# Nanobody edits against a Nocardia DUF4258 domain-containing protein

The target is a DUF4258 domain-containing protein from Nocardia, possibly a single domain of it.

Target sequence: MGRGGDGPPGTKVGPAATDADREALIHELQQAGVKFDPDKLVRIGRNADGKIIFLEQGNPRAGLQHVLSHANDFANKGIPENEIADVVMKAVTQGERVGVSGRDRPIYQIMHNGTLIRVAVTVGSNGFIVGANPVS

Starting nanobody, numbered sequentially rather than by an antibody scheme: EVQLVESGGGLVQAGGSLRLSCAASGFTVSTKFMYWYRQAPGKEREWVAAIDRGGSTEYADSVKGRFTISRDNSKNTVYLQMNSLKPEDTAVYYCNVFIPLRDGTVKEYWGQGTQVTVSS

Backbone model:
């Protein structure tokens, strides 16, 4: 089985690339009993360990709304607001683990638009992205 | 023990080409992002190129279109093909990797570097 093309929907590492991949991952979360609102889902993907990671619209304390509280920090790294969700998903699903922020907050490094970007991402046990911010 | 050993540097005329090698031991290059950096005299070390676990590549704007990062998994080696060299490319070139340790920290490794000098 090669990885030069596509595997079955929902098995690829990284952000969901097609509607079929997205729907397969949503179905898997629902079958596992994970509570989330599909109508508020911003991004979904699979990390290198095979775990589903997802970003909801959220609120001021968790999810995309919370991530966007760091929009100025992202902008200082050359990441406009409309790219933040994609950068965060790429970091947590495809990024290289390069350190830890605080006690247990992983730092990922990704390649983005001709630069290296480091992002600390907090993920809940069910795969929900709680928060993210760029780091040095 | 993790080690990175760069080679292939030298003196070359502007417009020429060089291929750098980074032989890795103590880990498998295909399981990690691998990076090339360079440092010119009196300047900060700067990122040049990266290759991710899936083989996707990215480049600093200053080298895009002229440099190519690649790897040969059978030799556990990463390469930097440098074409259309300019005097501004003169630097010591380093390869770099991050390795998670058992205690949960992540250690950064660098090779000794290889000198590239581009004459005008």
């Amino acid at each position: 089985m090669g990885r030069g093309g596509d595997g079955p929907p929902g098995t690829k590492v990284g952000p969901a690339a097609t509607d079929a991949d997205r729907e397969a991952l949503i179905h898997e979360l629902q079958q596992a009993g994970v509570k989330f609102d599909p109508d508020k889902l911003v991004r979904i993907g699979r990390n290198a360990d095979g775990k589903i990671i997802f970003l909801e619209q959220g609120n001021p304390r968790a999810g995309l709304q919370h991530v966007l509280s760091h929009a100025n920090d992202f902008a200082n790294k050359g990441i406009p607001e409309n790219e933040i969700a994609d950068v965060v998903m790429k970091a947590v699903t495809q990024g290289e683990r390069v350190g830890v922020s605080g006690r247990d907050r992983p730092i990922y490094q990704i390649m983005h638009n001709g630069t290296l970007i480091r992002v600390a991402v907090t993920v809940g046990s069910n795969g929900f992205i709680v928060g993210a911010n760029p780091v040095s | 023990e993790v080690q990175l050993v760069e080679s292939g540097g030298g003196l070359v005329q502007a417009g020429g080409s060089l291929r750098l090698s980074c032989a890795a031991s103590g880990f498998t290059v295909s399981t990690k992002f691998m990076y090339w950096y360079r440092q010119a005299p009196g300047k900060e070390r700067e990122w040049v190129a990266a290759i991710d676990r899936g083989g996707s590549t990215e480049y600093a704007d200053s080298v895009k279109g002229r440099f190519t990062i690649s790897r040969d998994n059978s030799k556990n080696t990463v390469y930097l093909q440098m074409n259309s060299l300019k005097p501004e490319d003169t630097a010591v070139y380093y390869c770099n990797v991050f390795i998670p340790l058992r205690d949960g920290t992540v250690k950064e490794y660098w090779g000794q570097g290889t000198q590239v000098t581009v004459s005008s």

All structures here, and all judgments of whether an edit helps, harms or preserves binding, are computed rather than measured.

## Y35V

The variant carrying Y35V in CDR1 is expected to be a much weaker binder than the starting design, which serves as the baseline. In that design, binder Y35 hydrogen-bonds to target Q109 and lies against target L116, both on strands. With valine, the complex can no longer be modelled with confidence. Tyrosine suits this mixed surface because it offers a ring to the leucine and a hydroxyl to the glutamine, whereas valine is short and has no polar group. The edit is dropped.

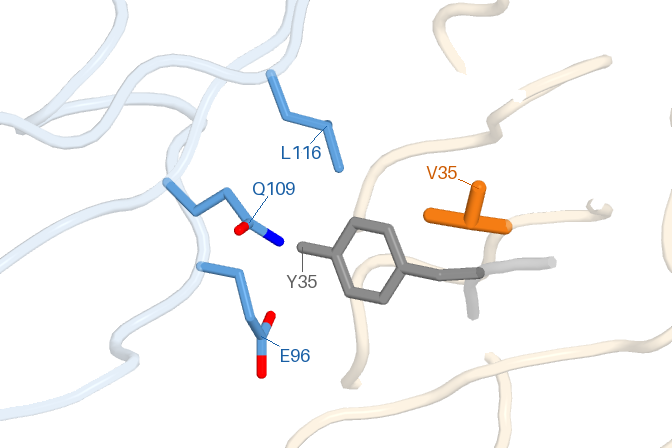
Y35V near target E96, Q109 and L116, with the old side chain gray, the new one orange and the target's residues blue. Throughout, dashed lines are the polar contacts of just the one model drawn; a bond that most other predictions lack is treated as absent in the text.

## F33Y

F33Y, also in CDR1, scores far below the baseline. Binder F33 rests on target G95 and E96, where a loop runs into a strand, and the tyrosine variant has no reliable placement on the target. The only chemical difference is a hydroxyl at the tip of the ring. It may find neither room nor a hydrogen-bonding partner, although there is no dependable structure to confirm this. F33 stays.

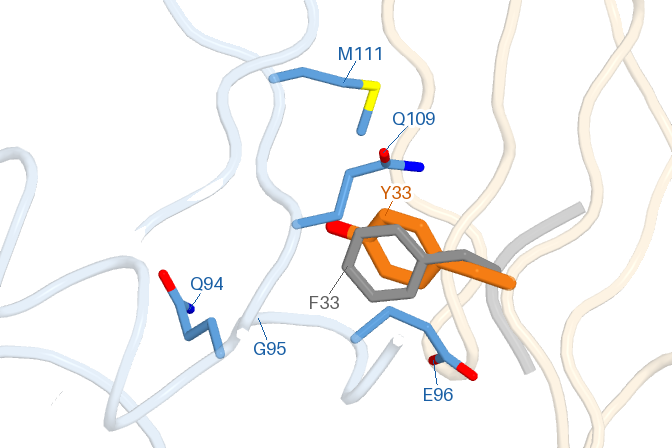
F33Y with target Q94, G95, E96, Q109 and M111.

## Y35N+D52N

Combining Y35N in CDR1 with D52N in CDR2 gives a large predicted loss. In the baseline, binder Y35 engages target Q109 and L116, while binder D52 lies against target M111. How the variant sits on the target is uncertain. Asparagine can form hydrogen bonds but lacks the reach and flat surface of tyrosine; at position 52 it keeps roughly the shape of aspartate and removes the charge. Losing Y35 could be enough to explain the result, as Y35V suggests, so the effect of D52N is unknown. Neither edit is kept.

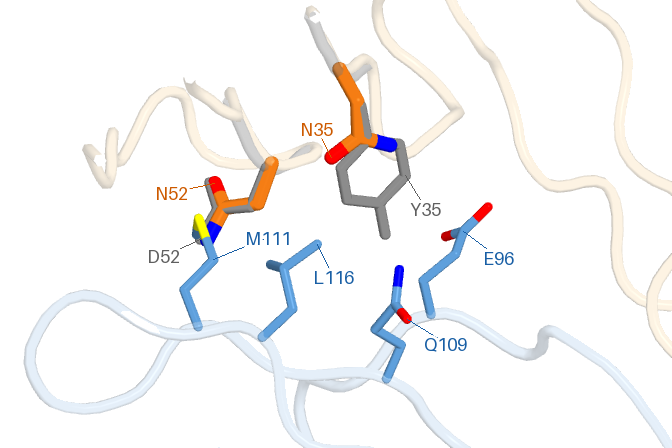
Y35N+D52N laid onto the earlier design's pose, with target E96, Q109, M111 and L116.

## F98S

With F98S in CDR3, the modelled interaction gets much weaker. Binder F98 makes a nonpolar contact with the target's V98, a strand residue that happens to share its number. The serine variant yields no trustworthy arrangement of the two chains. A small polar side chain probably leaves the target valine uncovered where the phenyl ring shielded it from water. The baseline is unchanged.

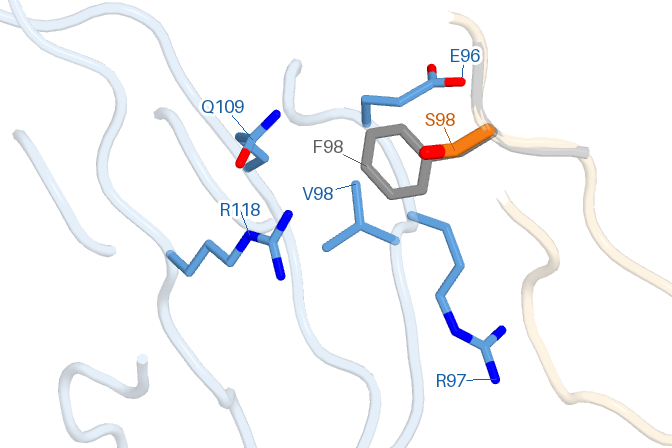
F98S laid onto the earlier design's pose, with target E96, R97, V98, Q109 and R118.

## S56N

S56N in CDR2 is favored by the calculation. Binder position 56 lies at the edge of the interface and only grazes target M111, whether it holds serine or asparagine. Both are small polar residues suited to an exposed position, and the contacts do not explain the gain. The variant becomes the baseline.

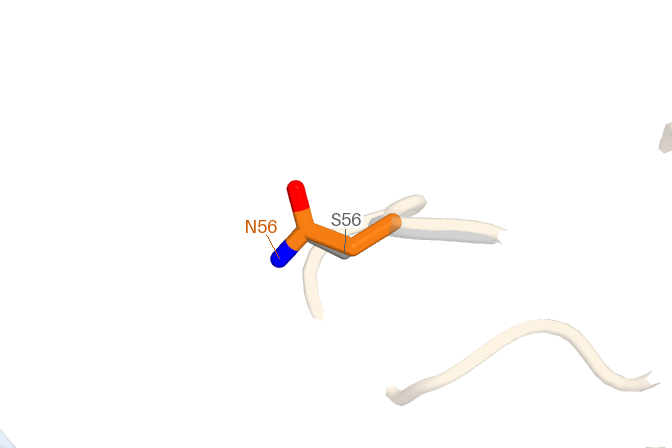
S56N, with no target residue close enough to be drawn.

## Y59Q

Adding Y59Q in CDR2 yields a predicted gain over the S56N baseline. The binder's tyrosine has only marginal contact with target G114, and the same holds for the glutamine. This aromatic ring therefore appears dispensable, unlike those of binder Y35 and F98, but the contacts do not show why glutamine does better. The baseline now carries S56N+Y59Q.

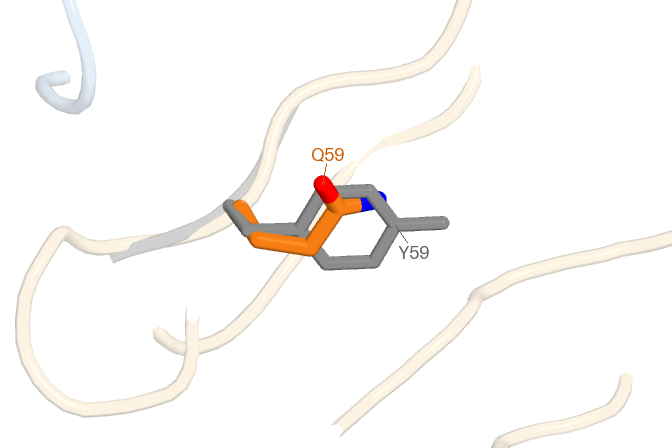
Y59Q, with no target residue near enough to be shown.

## V106L

The CDR3 edit V106L is strongly disfavored by the calculation. Binder V106 fits against the target strand formed by R97, V98 and G99, and with leucine the model cannot settle on a convincing complex. Leucine is also hydrophobic, but it is longer and branches farther from the backbone. Since glycine has no side chain, the binder can approach this strand closely, and the extra length may obstruct that fit. V106 is retained.

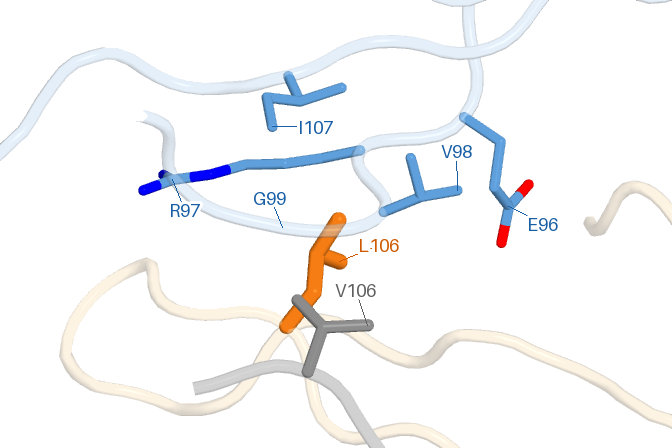
V106L with target E96, R97, V98, G99 and I107.

## D52G+V106L

Pairing D52G in CDR2 with V106L in CDR3 produces a variant that scores far below the baseline. Binder D52 normally meets target M111, and binder V106 covers target R97 to G99; the variant's docking is too uncertain to assign new contacts. Glycine removes a side chain and adds backbone flexibility. Because V106L alone already gives a large predicted loss, the result shows only that D52G does not rescue it. Both edits are discarded.

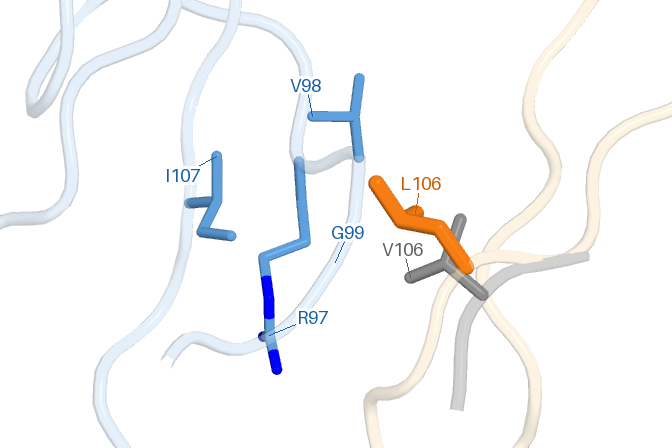
V106L in the variant laid onto the earlier design's pose, with target R97, V98, G99 and I107.

## Y35W

Y35W in CDR1 makes the modelled interaction much weaker. In the current baseline, binder Y35 hydrogen-bonds to target Q109 and presses against both Q109 and L116. Tryptophan leaves the binding mode unresolved. It is aromatic and can donate a hydrogen bond, but it is wider and its donor sits elsewhere. Taken with the valine and asparagine variants, this suggests that the site depends on tyrosine's particular shape and hydroxyl position. Y35 stays.

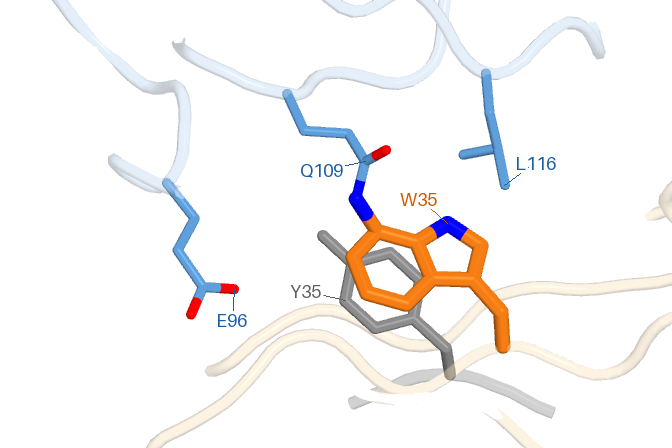
Y35W with target E96, Q109 and L116.

## R53S

R53S in CDR2 brings a large predicted loss. Binder R53 forms a salt bridge with target E96 and hydrogen-bonds to the backbone of target Q94 and G95, where a helix gives way to a loop. Serine keeps no consistent contact, and the nanobody settles in a different position. Binder W47 moves from target T115 and L116 to M111, binder A50 loses M111, and binder F98 picks up target Q109 and L116.

These new contacts evidently do not compensate. Arginine probably anchors the orientation, since its long, positively charged side chain can serve an acidic residue and backbone carbonyls at once. The edit is not adopted.

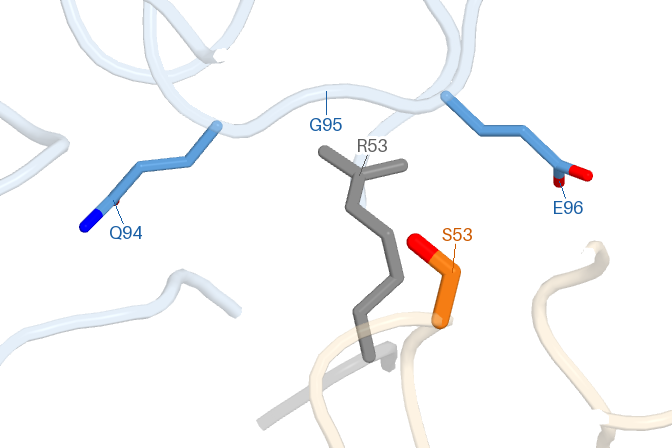
R53S with target Q94, G95 and E96.

## E58A+G104N

The variant with E58A in CDR2 and G104N in CDR3 is expected to be a stronger binder than the baseline. Binder E58 lies against target M111 and G114 and hydrogen-bonds to the G114 backbone. Alanine gives up that bond but still touches both residues. Binder position 104 goes from brushing target R97 to forming a backbone hydrogen bond with it. Elsewhere, binder W47 loses contact with target G114, and binder A50 with target M111.

The new bond may secure CDR3 along the target strand, and alanine may suit the nonpolar methionine better than a charged glutamate does. Neither edit is tested alone, so the credit cannot be divided. Both join S56N and Y59Q in the baseline.

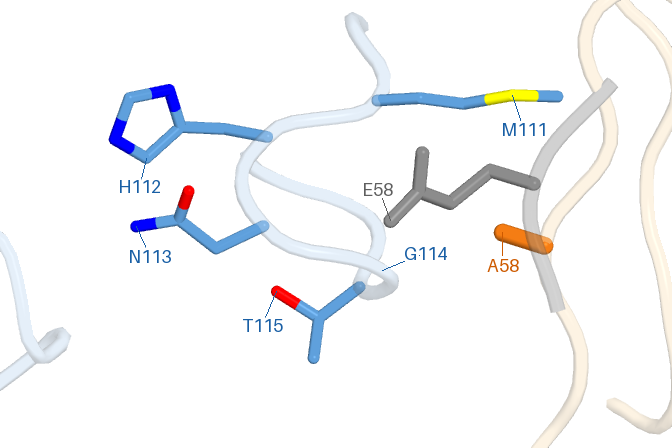
E58A with target M111, H112, N113, G114 and T115.

## F98I+V106A

Together, the CDR3 edits F98I and V106A score below the baseline. Binder I98 still reaches target V98, as the phenylalanine does. Binder A106 also touches target V98 but loses the contacts that valine makes with R97 and G99. Binder N104 trades its backbone hydrogen bond to target R97 for a different hydrogen bond to that residue, and binder T105 gains contact with target V100.

Both replacements are nonpolar but smaller, so thinner coverage of the strand is a plausible cause. The predicted loss is milder than with F98S or V106L, though neither edit's share can be isolated. The baseline keeps F98 and V106.

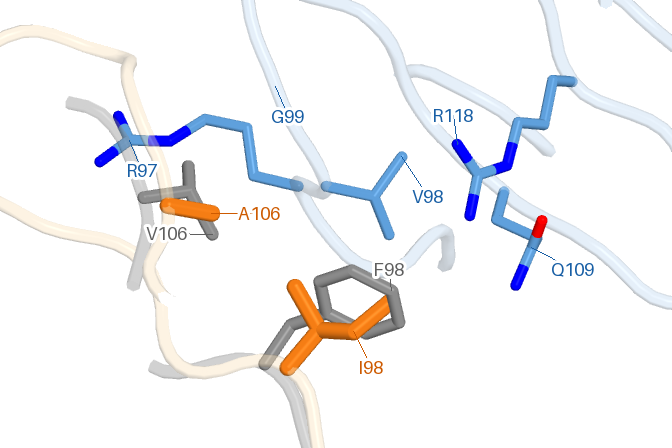
F98I+V106A with target R97, V98, G99, Q109 and R118.

## F98G

For F98G in CDR3, the calculation predicts a much weaker binder. Glycine loses the contact with target V98 and only skims target E96. The backbone hydrogen bonds from binder F33 to target E96 and from binder N104 to target R97 disappear, as does the close packing of binder Y35 against target Q109. Binder A50 gains contact with target L116. Losses spread over CDR1 and CDR3 suggest that the bulk of F98 also holds its neighbors in place. The edit is rejected.

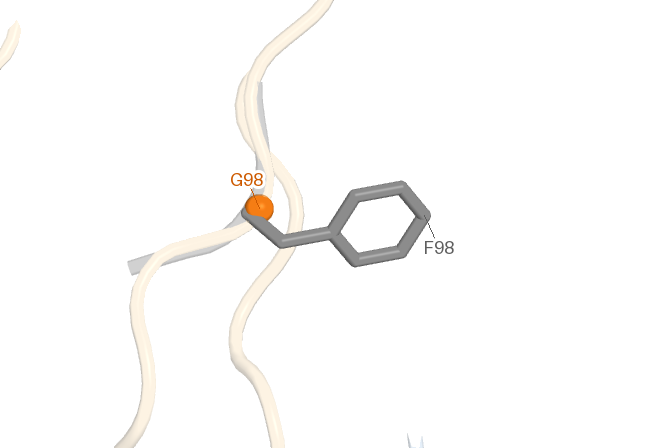
F98G with the old binder laid onto the new pose and no target residue close enough to be drawn.

## K32P

K32P in CDR1 is heavily disfavored by the calculation. Lysine and proline at this binder position both make only slight contact with target E96, and the one change elsewhere is a new contact between binder A50 and target M111. The contacts thus do not account for the result. Proline may strain the backbone next to binder F33, or the lysine's charge may help near the acidic E96. K32 is kept.

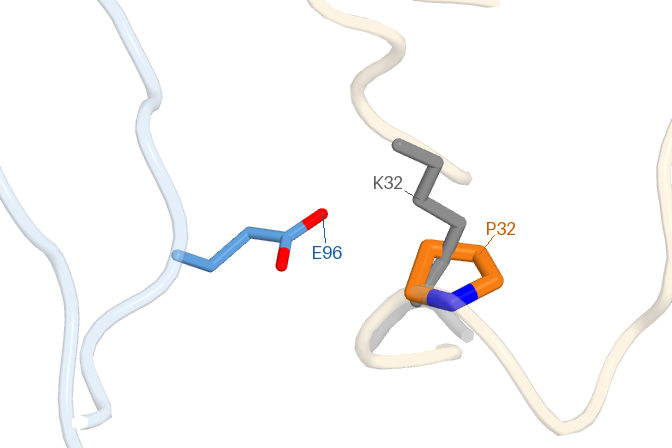
K32P with target E96.

## R53Q+F98D

R53Q in CDR2 combined with F98D in CDR3 leads to a large predicted loss. In the baseline, binder R53 engages target Q94, G95 and E96, and binder F98 covers target V98. The variant cannot be positioned on the target with any certainty. Glutamine cannot form the salt bridge, and aspartate brings a charge to a nonpolar contact. Single edits at each position are already strongly disfavored, so either change could be responsible. Neither is carried forward.

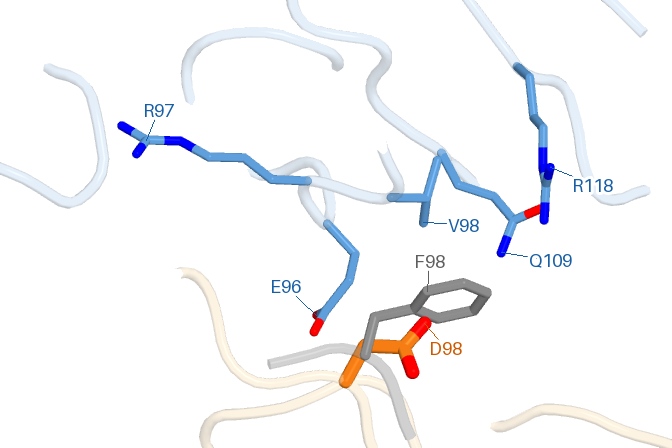
F98D with target E96, R97, V98, Q109 and R118.

## Overall best design

The best design carries S56N+E58A+Y59Q+G104N. It is expected to be a much stronger binder than the starting nanobody, and its interface is modelled with confidence.

Final sequence: EVQLVESGGGLVQAGGSLRLSCAASGFTVSTKFMYWYRQAPGKEREWVAAIDRGGNTAQADSVKGRFTISRDNSKNTVYLQMNSLKPEDTAVYYCNVFIPLRDNTVKEYWGQGTQVTVSS

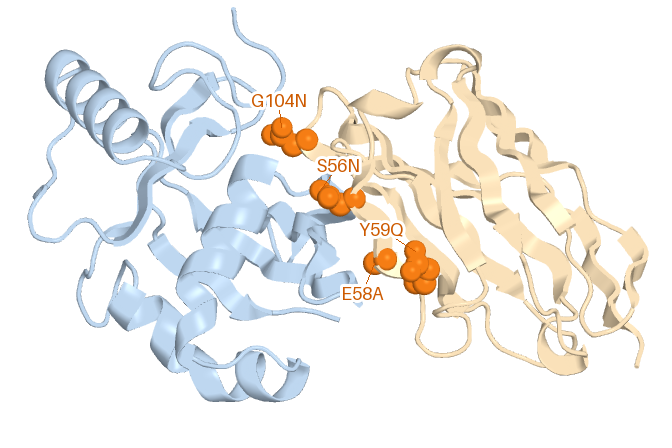
The whole final complex, with the target pale blue, the binder pale orange and the side chains that differ from the start as orange spheres.

## What the target wants from a binder

The predictions favor a binder that covers the target's strands and adjoining loops with closely fitted side chains. Binder Y35 supplies a ring and hydroxyl for target Q109 and L116, and binder R53 a long, positive side chain for target E96 and the Q94 and G95 backbone. Phenylalanine is preferred at binder position 33, over target G95 and E96, and at position 98, against target V98. A compact valine at binder position 106 fits target R97 to G99. Binder W47 and D52 add contacts with target L116 and M111, respectively, but neither is tested alone.

The predicted gains come from around this core: polar N56 and Q59 at the binder's rim, and the pairing of a small A58 beside target M111 and G114 with N104 bonded to target R97. The calculation disfavors shrinking binder Y35, R53 or F98, and placing proline at position 32. It also disfavors the seemingly conservative enlargements F33Y, Y35W and V106L, which suggests that exact shape matters here as much as chemical class.